Engineer: The target is a DUF2147 domain-containing protein from Methylobacteriaceae, and the site is a stretch of strands with neighboring loops. The binder is a nanobody, numbered sequentially rather than by an antibody scheme.

Target: MRTLILAAALAASAVATADEFWPDYSSGWQFALSESAGPGRERYGVVDAEPTGRAEWRVRVECGVRSTRDGQVLSRAVGTGSSGRGASPGFGGQWDWEGGQKGGSFVVTQYRRAPERLDLPGEFTAPECPQRGTGALSSGD

Starting binder: DVQLQESGGGLVQAGGSLRLSCAASGSVLSILFLGWWRQAPGKEREFVARITPSGFTRLADSVKGRFTISIDSAENTLALQMNRLKPEDTAVYYCFALRRGFYWGQGTQVTVSS

A model of the two together, with the target as the first chain:
Amino acid sequence: MRTLILAAALAASAVATADEFWPDYSSGWQFALSESAGPGRERYGVVDAEPTGRAEWRVRVECGVRSTRDGQVLSRAVGTGSSGRGASPGFGGQWDWEGGQKGGSFVVTQYRRAPERLDLPGEFTAPECPQRGTGALSSGD
Amino acid sequence: DVQLQESGGGLVQAGGSLRLSCAASGSVLSILFLGWWRQAPGKEREFVARITPSGFTRLADSVKGRFTISIDSAENTLALQMNRLKPEDTAVYYCFALRRGFYWGQGTQVTVSS
Repeated sequence: MRTLILAAALAASAVATADEFWPDYSSGWQFALSESAGPGRERYGVVDAEPTGRAEWRVRVECGVRSTRDGQVLSRAVGTGSSGRGASPGFGGQWDWEGGQKGGSFVVTQYRRAPERLDLPGEFTAPECPQRGTGALSSGD
Repeated sequence: DVQLQESGGGLVQAGGSLRLSCAASGSVLSILFLGWWRQAPGKEREFVARITPSGFTRLADSVKGRFTISIDSAENTLALQMNRLKPEDTAVYYCFALRRGFYWGQGTQVTVSS
């Protein structure tokens, strides 16, 4: 009984205000995540979003491996897709790689509207991208 | 943590050019997103441009065709080349960086006189 009530309260709270739980990034937004890919290398994923409507965005996704010494990109995949409200507290999107090959999806699972959005849990599902970790979100708002 | 310092602001006549630079307290190439925002007196801050380490750029519609954003790896700086400046471009320009966190510089004033 208590667990169900608590879960219902969290679900209701997550949907209670659109402004609090869903981004309203009229100028677009970006999200980035990285993880180690061995000595001197990191695997990175970045999402760059432009608005296409209310709470809808066209996204460019870039994932790859780069040198942490000089930032040289050693491998890269680029795709385009869309983003919107997520299935749970947060938001996400999906993309295909250039050339039309199936890409993946991303999700930022916990966020709230704030000037700084640091250490947000995030993940990508494509092997070219970082798997999971904490990232950062930037926005104009 | 990342510290950012802007330079290159100043007074310029309409139609003129300025080049802003932003230095970071580490390699700019270690930063996943770099960019510029601006804020005019009494207005909300406004996105100007952003860039990824691989060189993908995005600019606000109001500056497309006039501004160019780039990473100068030799100087270890983010640059904003501003051409055909208008009085409407008058603002304090802030560099920002996204790595493990979101960081702002102190700002540099750009004033465009008619």

Analyst: All structures and binding outcomes here are computed, not measured. The site mixes nonpolar target residues A32 and V46 with charged ones such as D48, E50 and R66. The best design so far is the template for each mutant.

Engineer: Binder S30 hydrogen-bonds through backbone to target R66, F56 lies against target R60, and R58 forms salt bridges with target D48 and E50. Would S30D, F56E and R58E bind less well?

Analyst: Yes, by prediction, and no reliable pose emerges. Reversing the charge beside two target carboxylates plausibly causes repulsion.

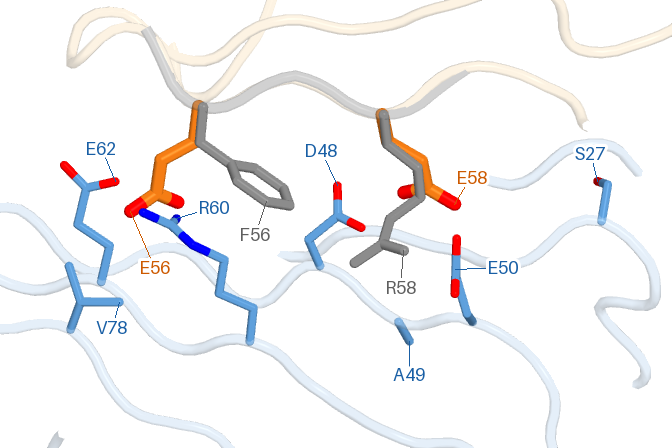
R58E and F56E, overlaid on the earlier pose, near target D48, E50 and R60, with old side chains gray, new ones orange and target residues blue. In every panel, a dashed line is a polar contact in that particular model; the text follows the consensus of the predictions, so the two can differ.

Engineer: In CDR3, R99 grazes target A136 and F102 rests on target S138. How do R99T and F102R change binding?

Analyst: They erode predicted binding. With no dependable pose, the cause is unclear.

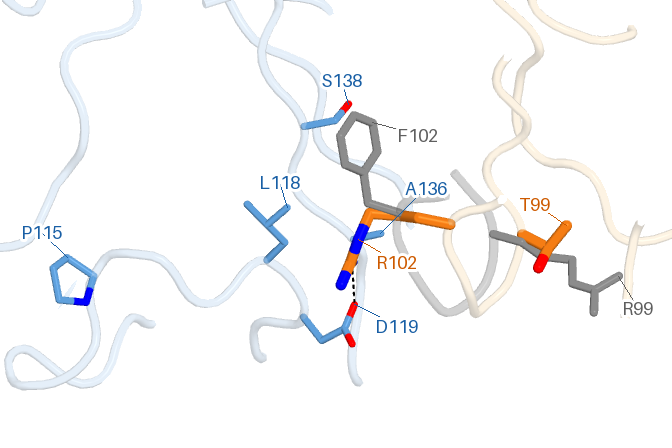
F102R and R99T near target A136 and S138.

Engineer: L32 in CDR1 touches target A32 and Y44, and F102 meets target S138. If I skip L32F with F102L, do I miss a better binder?

Analyst: Yes, predicted binding is far better, making this the template. F32 also reaches target S34, V46 and R66, while L102 makes only glancing contact. The ring may cover the strands more fully, though neither mutation is isolated.

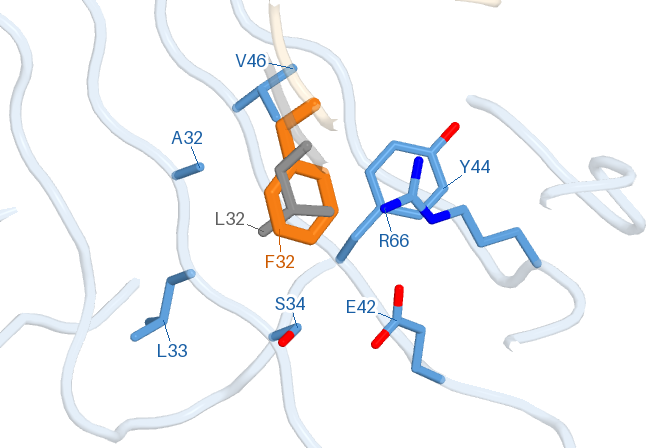
L32F among target A32, S34, Y44, V46 and R66.

Engineer: Binder S30 and I31 make backbone hydrogen bonds to target R66, and G101 skims target A136. Could S30L, I31F and G101R weaken the interaction?

Analyst: Unlikely; it should strengthen greatly, and all three enter the template. Both bonds persist, L30 settles against target T68 and D70, and R101 reaches target L118. The extra buried surface probably helps.

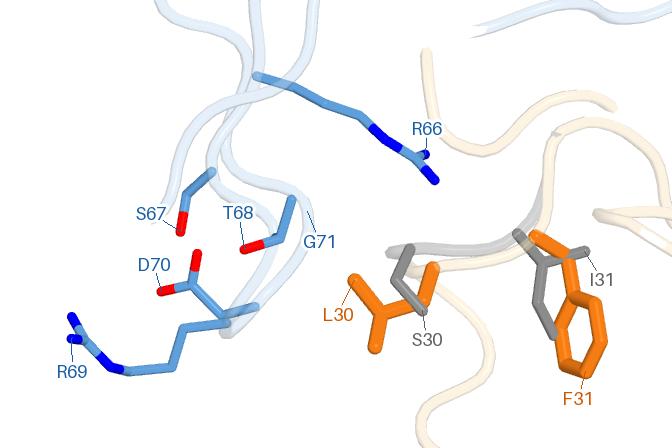
S30L and I31F beside target R66, T68 and D70.

Engineer: Binder F33 covers target Q30, V46 and D48, S54 hydrogen-bonds to target E62, and R58 pairs with target D48 and E50. What happens with F33W, S54I and R58Q?

Analyst: Binding probably deteriorates sharply, with no reliable pose. Tryptophan may crowd the strands, isoleucine lacks serine's hydroxyl, and glutamine cannot form salt bridges.

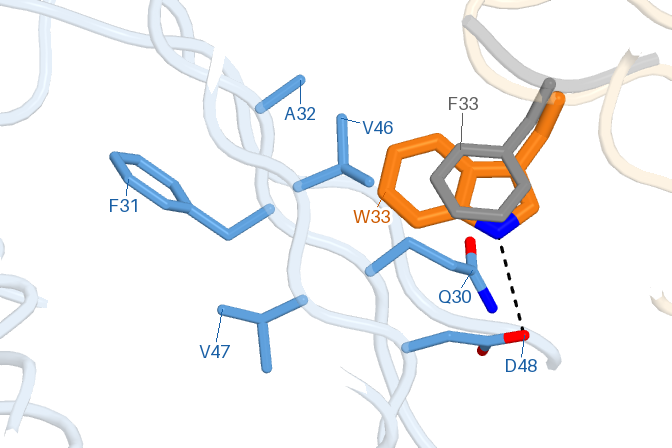
F33W near target Q30, V46 and D48.

Engineer: L30 touches target R66, T68 and D70, R50 forms a salt bridge with target D48, and R101 leans on target L118. Do L30F, R50N and R101K make a better or worse binder?

Analyst: Neither; predicted binding is comparable, so the template stays. F30 keeps only the backbone bond and K101 loosens, but N50 hydrogen-bonds to target D48, perhaps standing in for the salt bridge.

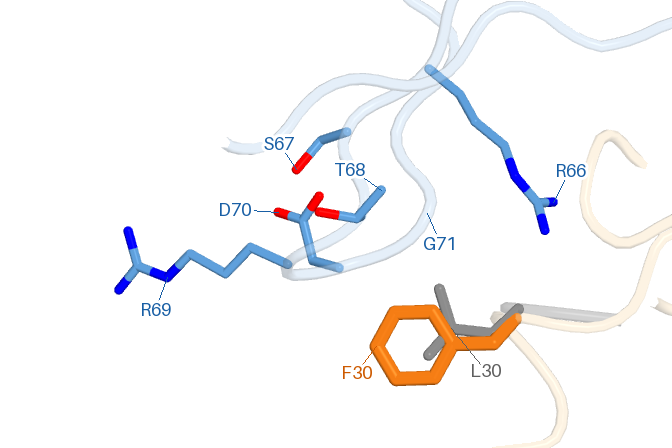
L30F beside target R66, T68 and D70.

Engineer: With R58 pairing with target D48 and E50, and R101 on target L118, would R58K and R101Y bind less well?

Analyst: Yes, far less well in the model. Y101 meets target R117 and D119, but K58 loses both salt bridges. Charge alone may not replace arginine's reach and forked tip.

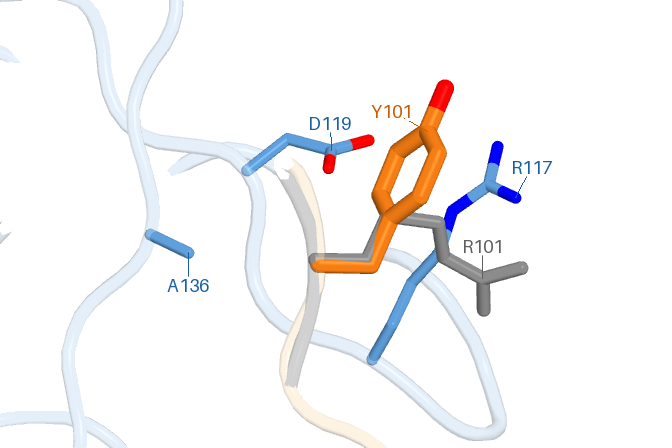
R101Y near target R117 and D119, with the old binder overlaid on the new pose.

Engineer: S54 bonds to target E62, and R58 to target D48 and E50. What do S54K and R58Y do to binding?

Analyst: They erode it severely, by prediction. K54 gains a salt bridge with target E62 but sits near positive target R76, while Y58 merely lies against target E50. Repulsion and lost ion pairs likely outweigh the gain.

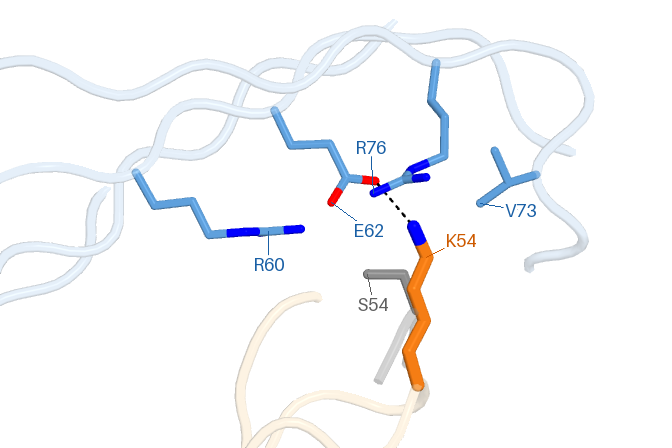
S54K near target E62 and R76.

Engineer: L30 rests on target T68 and D70, while R99 now pairs with target E42, close to target R66. Would dropping L30W with R99D cost me a better binder?

Analyst: No, predicted binding falls steeply. W30 gains a backbone bond with target D70, but binder L29 and F31 lose theirs to target R66. D99 leaves target E42, plausibly repelled.

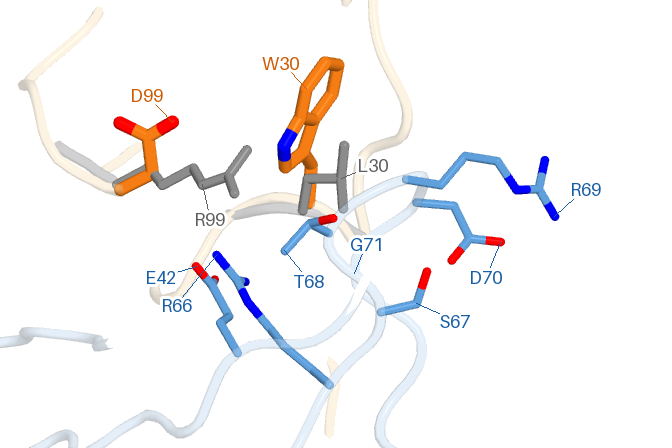
L30W and R99D near target E42, R66 and D70.

Engineer: In CDR2, R50 and R58 share target D48, and R58 also engages target E50. Could R50Y and R58Y weaken the interaction?

Analyst: Yes, probably by a lot. Y50 hydrogen-bonds to target D48 and Y58 to target E50, but neutral hydroxyls seem poor substitutes for both charges at this acidic patch.

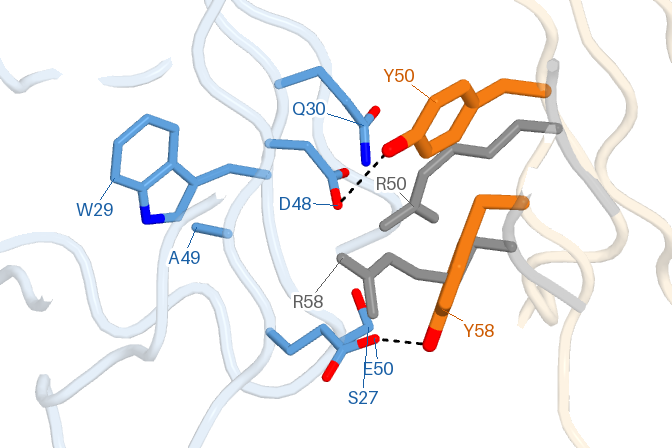
R50Y and R58Y beside target D48 and E50.

Engineer: R100 brushes target S34, E42, L118 and A136. What happens if R100P joins R58Y at the target's D48 and E50?

Analyst: Binding probably deteriorates greatly. P100 makes a backbone bond with target A136, but Y58 again lacks the salt bridges. That recurring loss is suspect, though proline may also strain CDR3.

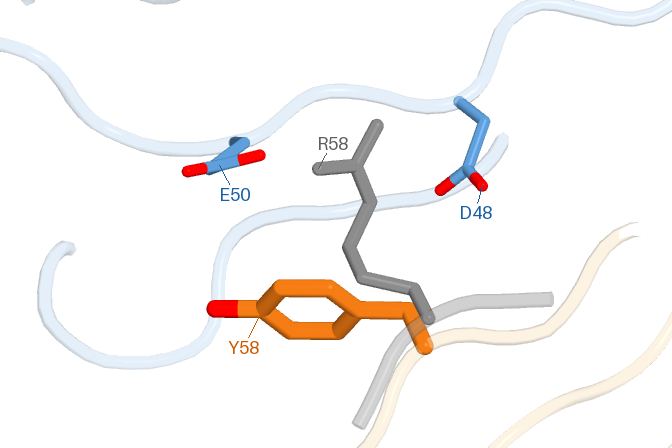
R58Y beside target D48 and E50.

Engineer: Binder F31 makes a backbone bond to target R66, while F32 and F33 cover the strands around target V46. Better or worse with F31N, F32Y and F33I?

Analyst: Far worse in the prediction, with no trustworthy pose. Burying a hydroxyl at binder position 32 or losing the ring at 33 could spoil the fit.

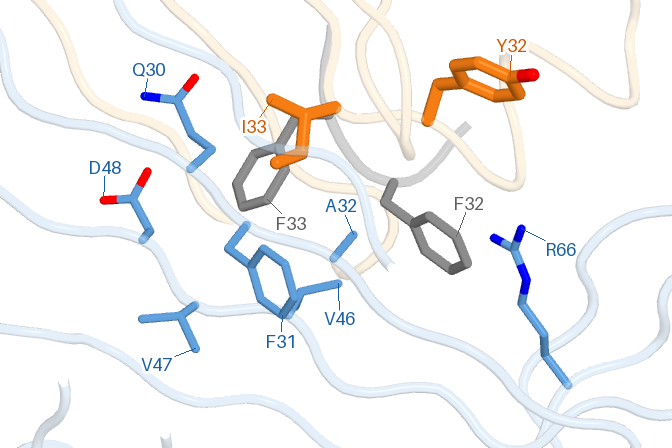
F33I and F32Y, overlaid on the earlier pose, near target Q30, A32, V46 and R66.

Engineer: L29 and L30 make backbone bonds to target R66, and L30 touches target T68 and D70. Would L29F and L30I bind less well?

Analyst: No, about as well by prediction, and the template is unchanged. Both bonds survive and I30 still touches target D70. Backbone contacts may explain the tolerance.

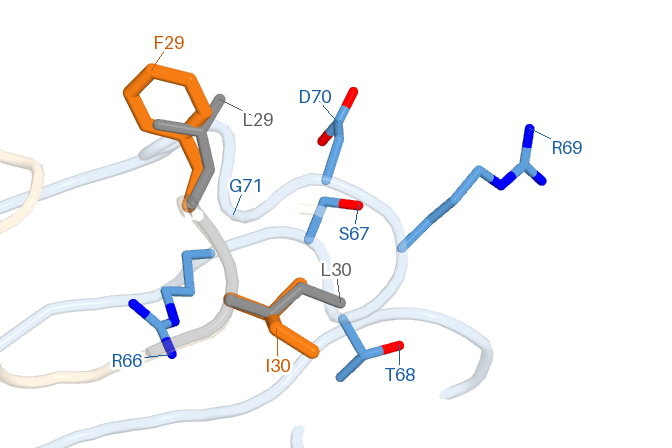
L30I and L29F beside target R66 and D70.

Engineer: F56 lies on target D48 and R60, and R99 pairs with target E42 near target R66. How do F56V and R99Y change binding?

Analyst: They boost predicted binding and join the template. V56 keeps the contact with target R60, while Y99 lies against target E42 and hydrogen-bonds to it. Relieving repulsion from target R66 may help, even though binder L29 and F31 lose their backbone bonds there.

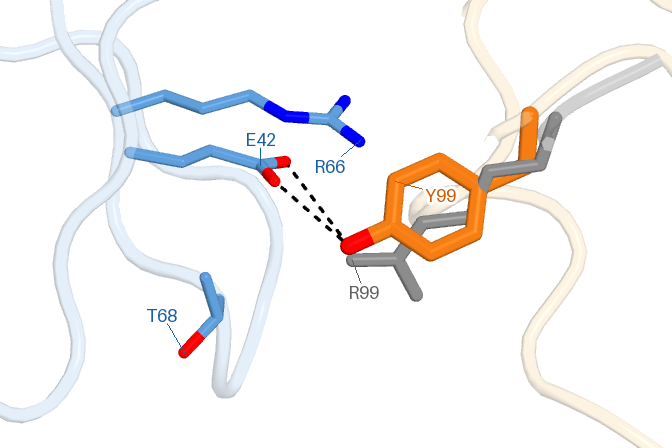
R99Y near target E42 and R66.

Engineer: Binder F31 now only grazes target R66, and F32 spans target A32, S34, Y44, V46 and R66. Would I miss a better binder by omitting F31T with F32L?

Analyst: No, it is expected to bind about the same, so the template holds. L32 loses target S34 and V46, but T31 and L29 regain backbone bonds to target R66, perhaps compensating. The ring at binder position 32 therefore looks dispensable here.

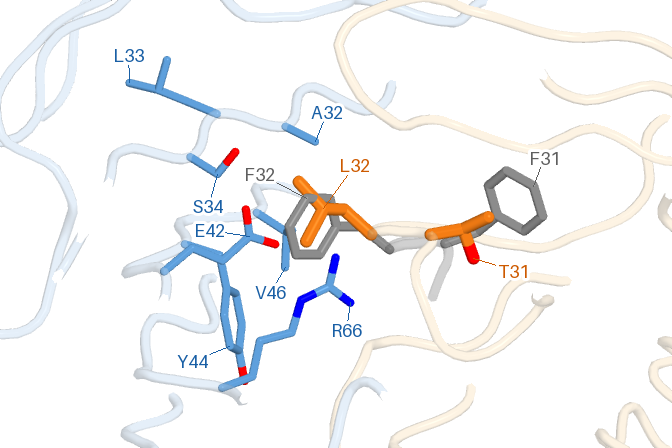
F32L and F31T near target A32, Y44, V46 and R66.

Engineer: F96 rests on target S138, and R100 now forms a salt bridge with target E42. Could F96G and R100G weaken the interaction?

Analyst: Yes, likely by a wide margin. Both contacts vanish, and framework W37 loses its hydrogen bond to target S138. Two glycines may also leave CDR3 too flexible.

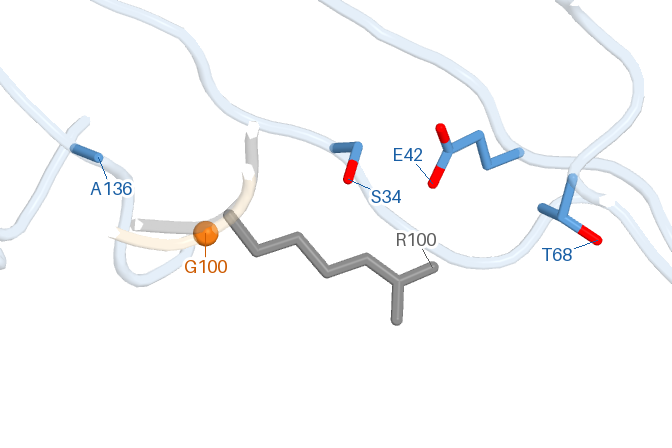
R100G near target E42 and A136.

Engineer: Binder F31 skims target R66, Y99 holds target E42, and R101 brushes target D119 and A136. What happens with F31L, Y99N and R101I?

Analyst: Binding probably deteriorates sharply. L31 and I101 remain peripheral, while N99 loses target E42, perhaps because it is too short.

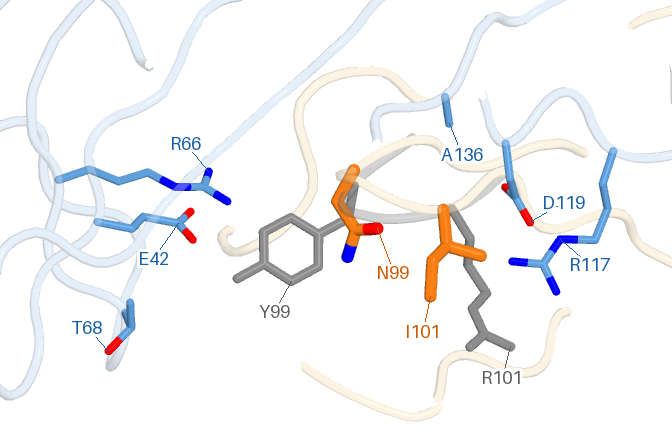
Y99N and R101I near target E42, R117 and A136.

Engineer: Which design comes out best?

Analyst: The template with S30L, I31F, L32F, F56V, R99Y, G101R and F102L, predicted to bind far better than the start.

Its sequence is: DVQLQESGGGLVQAGGSLRLSCAASGSVLLFFFLGWWRQAPGKEREFVARITPSGVTRLADSVKGRFTISIDSAENTLALQMNRLKPEDTAVYYCFALYRRLYWGQGTQVTVSS

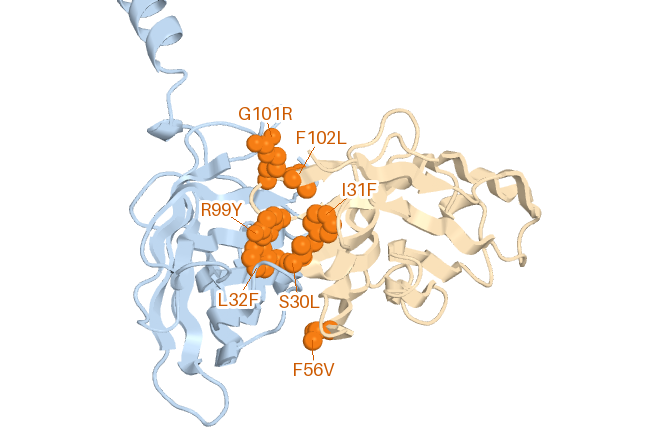
The final complex, target pale blue and binder pale orange, with side chains changed from the start as orange spheres.

Engineer: So what does this target want from a binder?

Analyst: The predictions favor a hydrophobic center, with phenylalanine or leucine at binder position 32, plus F33 and L98, over the target's strands around A32 and V46. Binder position 30 suits a nonpolar side chain, with its backbone bonded to target R66. Binder W37, F96 and L102 cover the target's tail around S138.

Around that center, they favor long side chains that can bond to carboxylates: binder R58 and R50 at target D48, and binder Y99 and R100 at target E42. Asparagine is tolerated at binder position 50, but every mutant replacing R58 fares worse, even with lysine. The predictions also argue against acids facing these patches, short residues at binder position 99, and stripping CDR3 side chains down to glycine. Because the mutations come in groups, each single-position preference remains an inference.